An arginine stands out at this site as the only charged residue on its strands, among tyrosines, valines and a leucine, with more charges in the surrounding loops. The target was the S4 RNA-binding domain of tyrosine–tRNA ligase from Streptococcus pneumoniae, and the binder was a nanobody.

Target sequence: NNIVELLVSSGIVNSKRQAREDVQNGAIYVNGDRIQDLDYVLSDADKLENELTVIRRGKKKYFVLTY

Starting nanobody: QWQLVESGGGLVQAGGSLRLSCTASGFTLSDFDMGWYRQTAGNEREWVALIVGETLTMYADSVKGRFTISRDNAKNTVYLQMNSLKPEDTAVYYCTAMAAPMDSDVLERYWGQGTPVTVSS

Modelled complex:
Amino acid sequence: NNIVELLVSSGIVNSKRQAREDVQNGAIYVNGDRIQDLDYVLSDADKLENELTVIRRGKKKYFVLTY
Amino acid sequence: QWQLVESGGGLVQAGGSLRLSCTASGFTLSDFDMGWYRQTAGNEREWVALIVGETLTMYADSVKGRFTISRDNAKNTVYLQMNSLKPEDTAVYYCTAMAAPMDSDVLERYWGQGTPVTVSS
């Protein structure tokens, strides 16, 4: 349920270790906001119109989570 | 200094159109994902549209089919074309440059000062 677990379960990052590193290094953005808190839990506030969340990994990799 | 300046707001009758512009100075818009939000008095800003990367666009359900976000990187400008306007679209519209890429010194989201839009019945 936290950002690290979400990145792995969604297939955006291949391991929890890499996901923690990406978050700590500032490579992860949720709806355009950089998230560096390893314990961050996505909430309804992170869902645009309760339908989607846009994740960016690094400079150019975009992923859309749908609900 | 880094600045986003919105323009193009105003008073328009229901059913009319406006085109909002948001021009950056001091930084390059193409390095950022861009969005439009709007705010009525006493409420939090609500998301309207997002453009990520070059061409991926997304819209709030309340504006789908009526509003179009676009970007002109040569003019360092993002646009919101608003058609078929309704009184419910009355708000102050803000553009925002999302947090910069990780290889940038910029760590925070930028907001413009806002451009008011009033849609009369």

Every structure here was predicted, and every verdict on binding came from scoring the modelled interface rather than from measurement. Numbering is sequential along each chain, with no antibody scheme applied. Each variant was made from, and compared with, the best design so far, called the parent.

The first variant combined L to I at position 56 in CDR2 with R to Y at position 109 in CDR3, and it scored below the starting design. Neither nanobody could be placed reliably on the target, so contacts could not explain the difference. The start remained the parent.

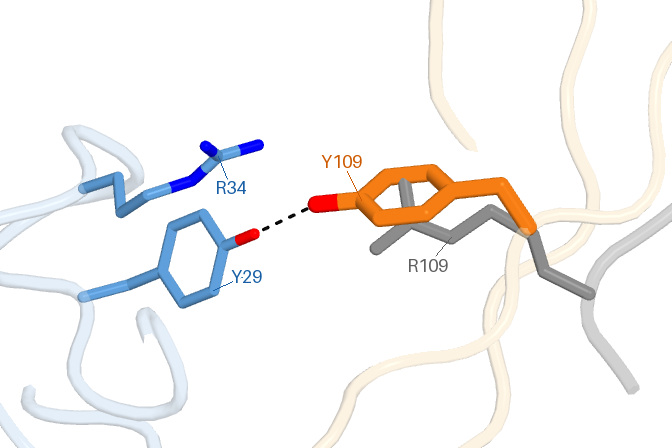
R to Y at position 109 near target Y29 and R34, with the old binder laid onto the new pose, the old side chain gray, the new one orange and target residues blue. In every panel, a dashed line is a polar contact in that particular model; the description keeps to bonds found in a majority of the models.

With G to Y at position 53 in CDR2 and L to P at position 107 in CDR3, predicted affinity rose. A credible pose emerged, in which Y53 lay against target K60 and Y62 while P107 made no consistent contact. The ring may have added useful surface, or proline may have restrained the loop, but their effects could not be separated. Both were carried forward.

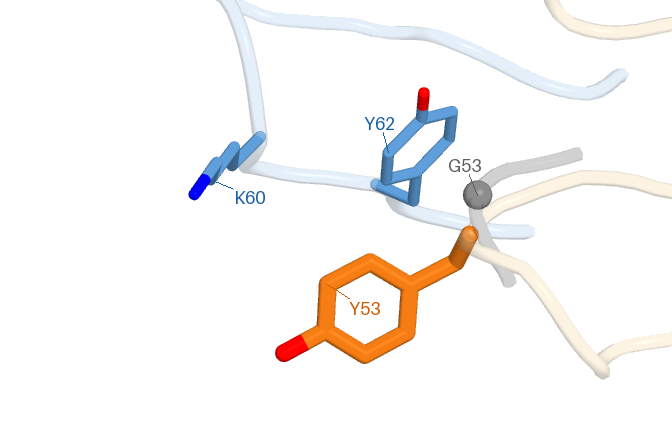
G to Y at position 53, with target K60 and Y62.

Two CDR3 substitutions, M to D at position 102 and R to K at position 109, scored far below this parent. M102 had rested on target G26 and R34, while R109 had formed a salt bridge with target D33 and a hydrogen bond to the backbone of target N31. The variant had no dependable pose. Aspartate lacks methionine's nonpolar reach and lysine has fewer hydrogen-bonding options than arginine, so either could have contributed.

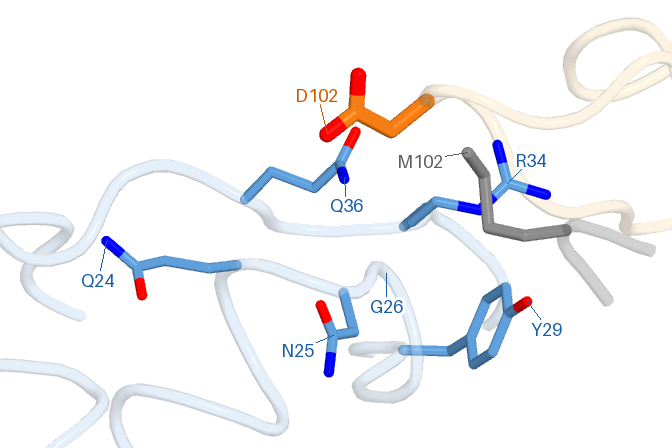
M to D at position 102, overlaid on the parent's pose near target N25, G26, Y29 and R34.

The calculation favored V to F at position 52 together with Y to N at position 59, both in CDR2. V52 had reached only target Y62, whereas F52 also met N31, L48 and V54, plausibly filling a largely hydrophobic patch. Binder Y59 had made no stable contact, and N59 only grazed target E49. Elsewhere, binder M58 traded target V54 for L48, binder D61 gained contact with target E49, and hydrogen bonds from binder S62 and R109 disappeared. This variant became the parent.

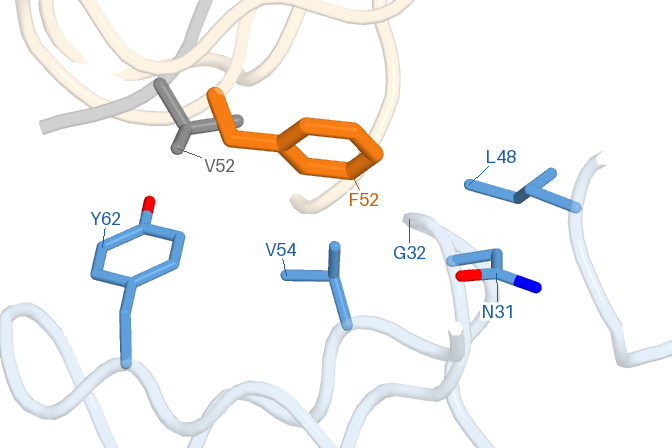
V to F at position 52, with target N31, L48, V54 and Y62.

Predicted affinity fell sharply with D to R at position 33 in CDR1 and Y to I at position 53. Binder D33 had formed a salt bridge with the strand arginine, target R56, and had both hydrogen-bonded to and leaned on target Y62, which binder Y53 also touched. No convincing pose remained. Putting a positive charge opposite R56 was a likely cause, though the lost ring could also have mattered.

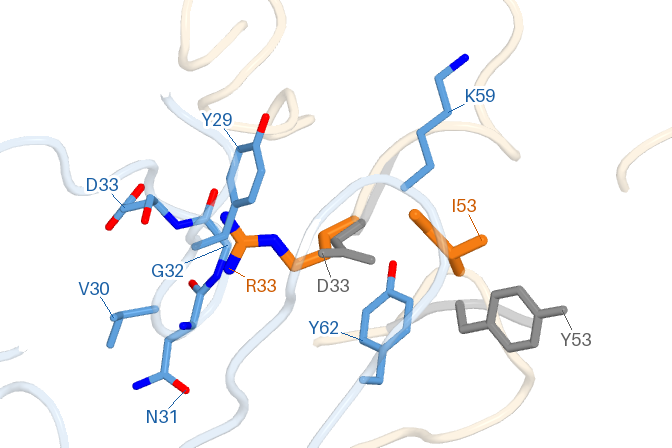
D to R at position 33 and Y to I at position 53, overlaid on the parent's pose near target Y29, G32, K59 and Y62.

A to Y at position 99 with M to T at position 102, both in CDR3, was strongly disfavored. A99 had nestled against target Y29 and G32, its backbone hydrogen-bonding to R56 and to the backbone of G32. M102 had spanned target N25, G26 and R34. The model could no longer settle on a complex. Such a close backbone approach probably left little room for tyrosine, and threonine offered less reach than methionine.

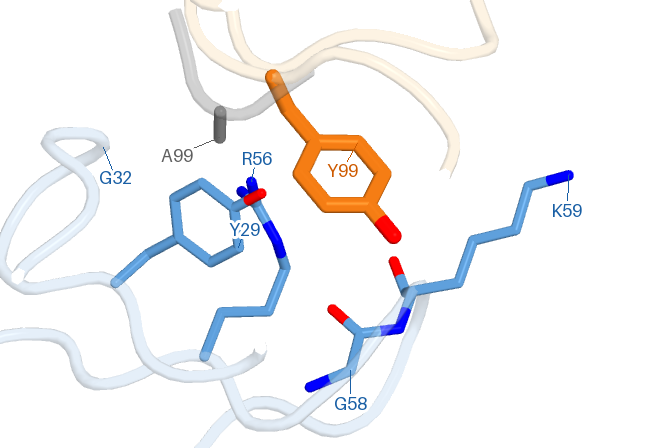
A to Y at position 99, with target Y29, G32 and R56.

The variant carrying M to F at position 98 and E to D at position 108, again in CDR3, scored below the parent. F98 touched target G32 as methionine had, and D108 preserved the salt bridge with target R34. Binder M102 shifted from target R34 to A27. A bulkier ring or shorter acid may have nudged the loop, but the contacts did not clearly explain the decline.

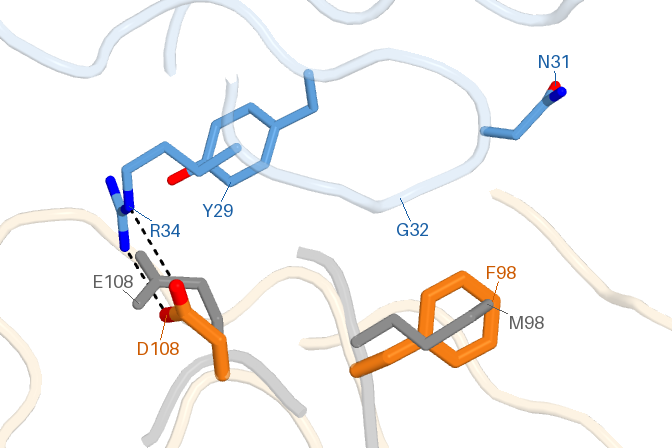
M to F at position 98 and E to D at position 108, with target Y29, N31, G32 and R34.

Pairing D to I at position 33 with N to K at position 59 caused a large drop in predicted affinity. The nanobody's placement became uncertain. Isoleucine could replace neither the salt bridge to target R56 nor the hydrogen bond to target Y62. Since binder N59 had merely brushed target E49, the lost aspartate seemed the likelier cause, although it was not isolated.

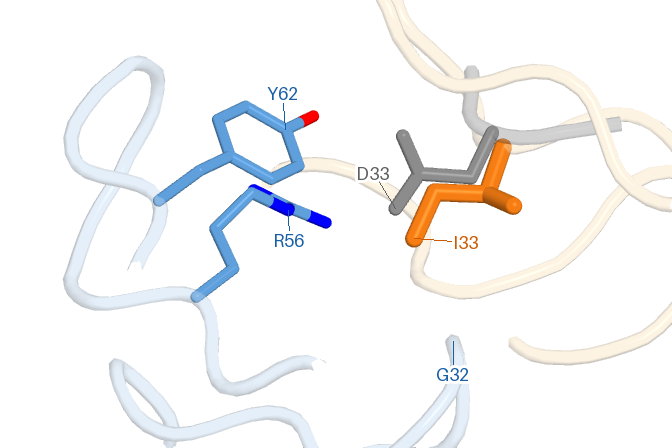
D to I at position 33, overlaid on the parent's pose near target G32, R56 and Y62.

Y to K at position 53 and R to K at position 109 left predicted affinity essentially unchanged. K53 lay against target Y62 as tyrosine had, and K109 maintained the salt bridge to target D33. This suggested that position 53 did not need a ring and that either positive side chain could serve at 109. The parent was retained.

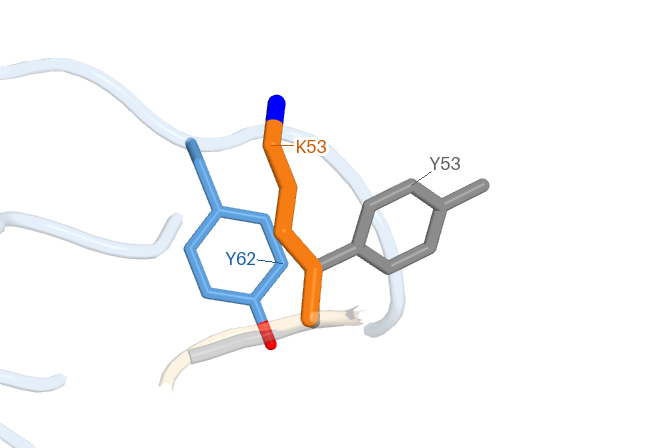
Y to K at position 53, with target Y62.

The calculation heavily disfavored F to V at position 52 combined with M to T at position 98. In the parent, F52 had covered target N31, L48, V54 and Y62, and M98 had touched target G32. With both replaced by smaller, branched residues, no reliable pose was found, perhaps because packing was withdrawn from two loops at once.

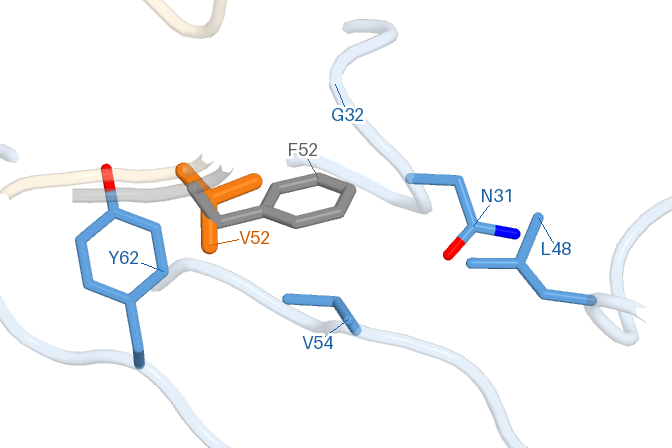
F to V at position 52, overlaid on the parent's pose near target N31, L48, V54 and Y62.

T to I at position 55 in CDR2, together with M to D at position 102, scored far below the parent. Neither residue at 55 engaged the target consistently. D102 gave up methionine's packing against target N25, G26 and R34 for glancing contacts with G26, A27, Y29 and G58. The visible loss was therefore at 102, where a short, charged group probably made a poor packing partner.

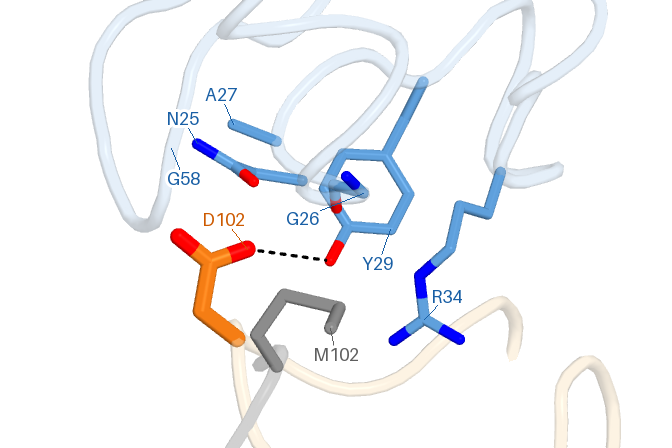
M to D at position 102, with target G26, A27, Y29, R34 and G58.

M to D at position 102 and R to K at position 109 came up again, now on the parent containing F52, and predicted affinity fell. K109 still paired with target D33, but D102 left methionine's patch and only skimmed target K59. Binder A99 lost its backbone hydrogen bond with target G32, and binder D61 no longer sat near the like charge of target E51. Because K109 had been tolerated earlier, aspartate was the more probable liability.

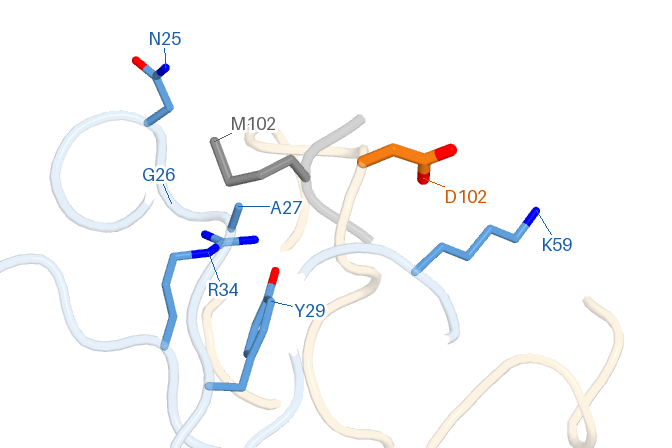
M to D at position 102, with target N25, G26, R34 and K59.

A variant with A to R at position 99 and E to G at position 108 scored far lower than the parent. It could not be positioned with confidence. Arginine would likely have crowded alanine's place against target Y29 and G32 while bringing positive charge near R56. Glycine, meanwhile, removed the acid that had paired with target R34.

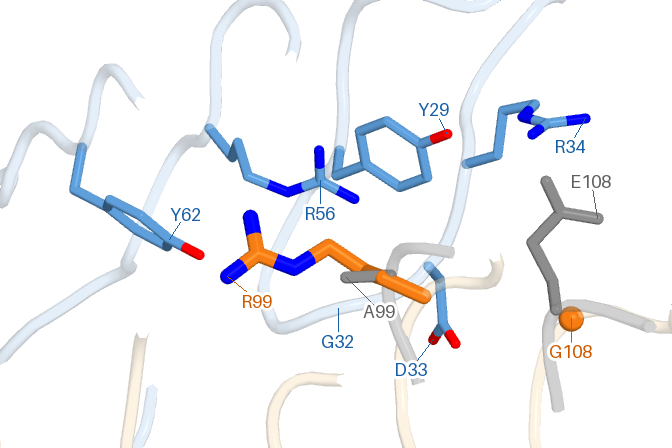
A to R at position 99 and E to G at position 108, with target Y29, G32, R34 and R56.

With Y to G at position 53 and M to K at position 58, both in CDR2, predicted affinity rose sharply. M58 had contacted target L48 and L52. K58 kept both, added E49 and formed a salt bridge with E51. Lysine seemed well suited here, offering a hydrocarbon stem to the leucines and a charged tip to the acidic loop.

Meanwhile G53, a return to the starting residue, exchanged side-chain packing on target Y62 for a backbone hydrogen bond to it. Binder L56 gained contact with target V64, although binder A99 lost its hydrogen bond to target R56. Either substitution could have driven the gain, and both passed into the new parent.

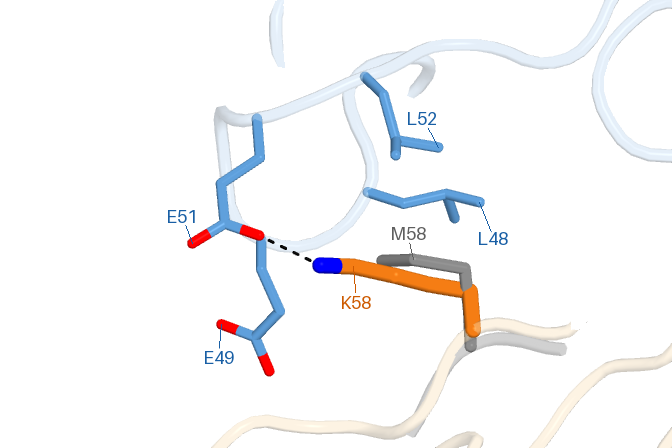
M to K at position 58, with target L48, E49, E51 and L52.

F to Q at position 52 plus A to S at position 99 was strongly disfavored against that parent. No trustworthy pose survived. Glutamine put an amide where the ring had met target L48, V54 and Y62, and serine added a hydroxyl where alanine had fitted against target Y29 and D33. Burying either polar group without a partner could have been costly.

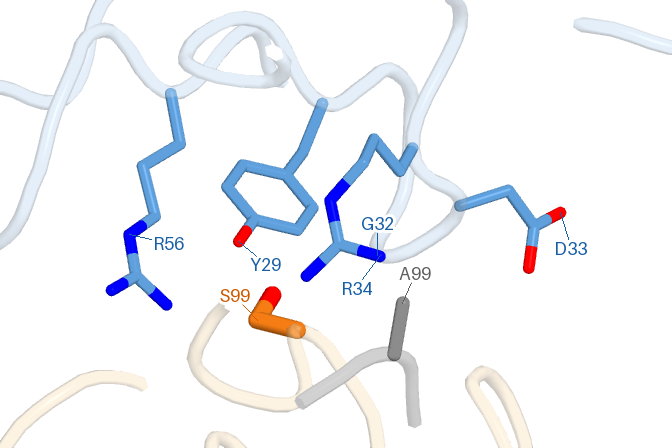
A to S at position 99, with target Y29, G32 and D33.

Predicted affinity dropped steeply for D to Q at position 33 with M to D at position 102. The binding geometry became unresolved. Glutamine can hydrogen-bond but lacks the charge that had paired binder D33 with target R56. Aspartate at 102, replacing a methionine that touched target G26, had already appeared in disfavored variants, so both substitutions may have hurt.

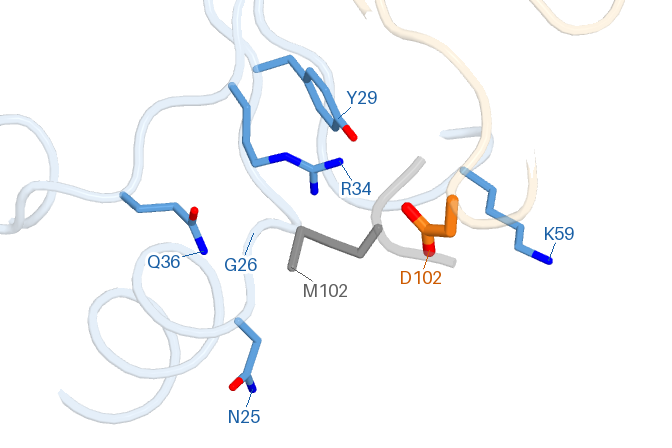
M to D at position 102, with target N25, G26, Y29 and R34.

K to L at position 58 and M to Q at position 102 together scored below the parent. L58 kept only target L52, losing L48, E49 and the salt bridge with E51. Binder F52 and L56 also lost their respective contacts with target L48 and V64. Q102 lay against target G26 and A27 and hydrogen-bonded to the backbone of N25, so the thinner CDR2 interface looked the more likely explanation.

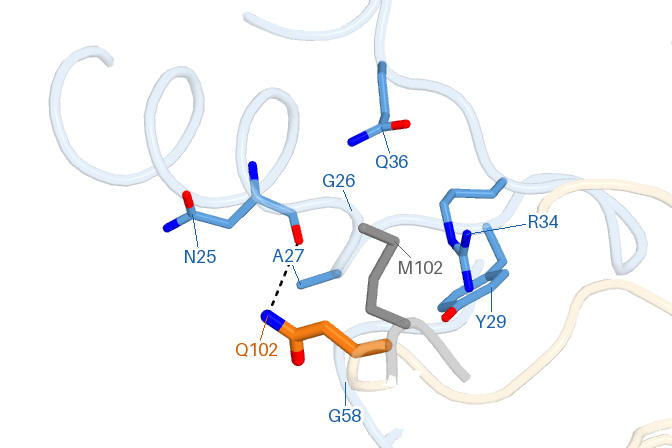
M to Q at position 102, with target N25, G26 and A27.

The combination of F to L at position 52 and A to E at position 100 in CDR3 scored far below the parent. It yielded no well-defined complex. Leucine, though hydrophobic, may not have spanned the ring's patch from target L48 to Y62. A100 had hydrogen-bonded through its backbone to target Y29 and R34, an arrangement that a larger, charged side chain could have disturbed.

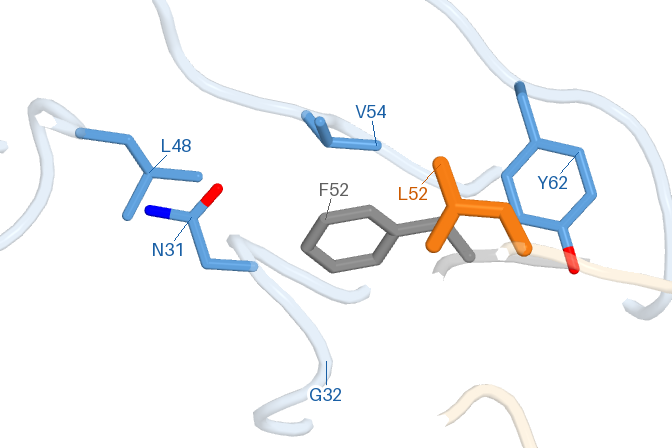
F to L at position 52, with target N31, L48, V54 and Y62.

The best design overall was the variant that introduced K58 and restored G53. It scored far above the start and had a confidently predicted interface. Its net substitutions were V to F at position 52, M to K at position 58, Y to N at position 59 and L to P at position 107.

Final nanobody: QWQLVESGGGLVQAGGSLRLSCTASGFTLSDFDMGWYRQTAGNEREWVALIFGETLTKNADSVKGRFTISRDNAKNTVYLQMNSLKPEDTAVYYCTAMAAPMDSDVPERYWGQGTPVTVSS

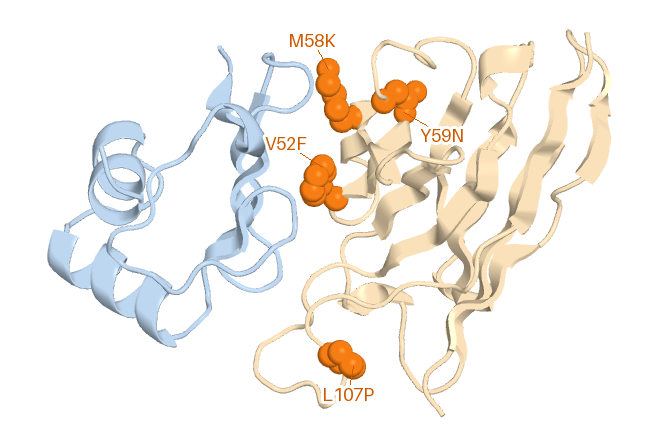
The whole final complex, with the target pale blue, the binder pale orange and side chains that differ from the start as orange spheres.

Taken together, the predictions favored hydrophobic packing bordered by matched charges, although paired substitutions made each single-position preference an inference. On the binder, that meant phenylalanine at 52 over target L48, V54 and Y62, supported by binder W47, L50 and L56. It also meant aspartate at 33 facing target R56 and Y62, and lysine at 58 reaching across the target's leucines to E51. At binder position 53, glycine's backbone contact appeared sufficient.

In CDR3, the predictions favored small alanines at 99 and 100, where the backbone made the hydrogen bonds, and flexible methionines at 98 and 102. Binder D103, E108 and R109 paired with target K59, R34 and D33, respectively, and lysine appeared acceptable at 109. The choices to avoid, by these calculations, were removing the acid at 33, a smaller or polar residue at 52, bulk or charge at 99 and 100, and aspartate at 102.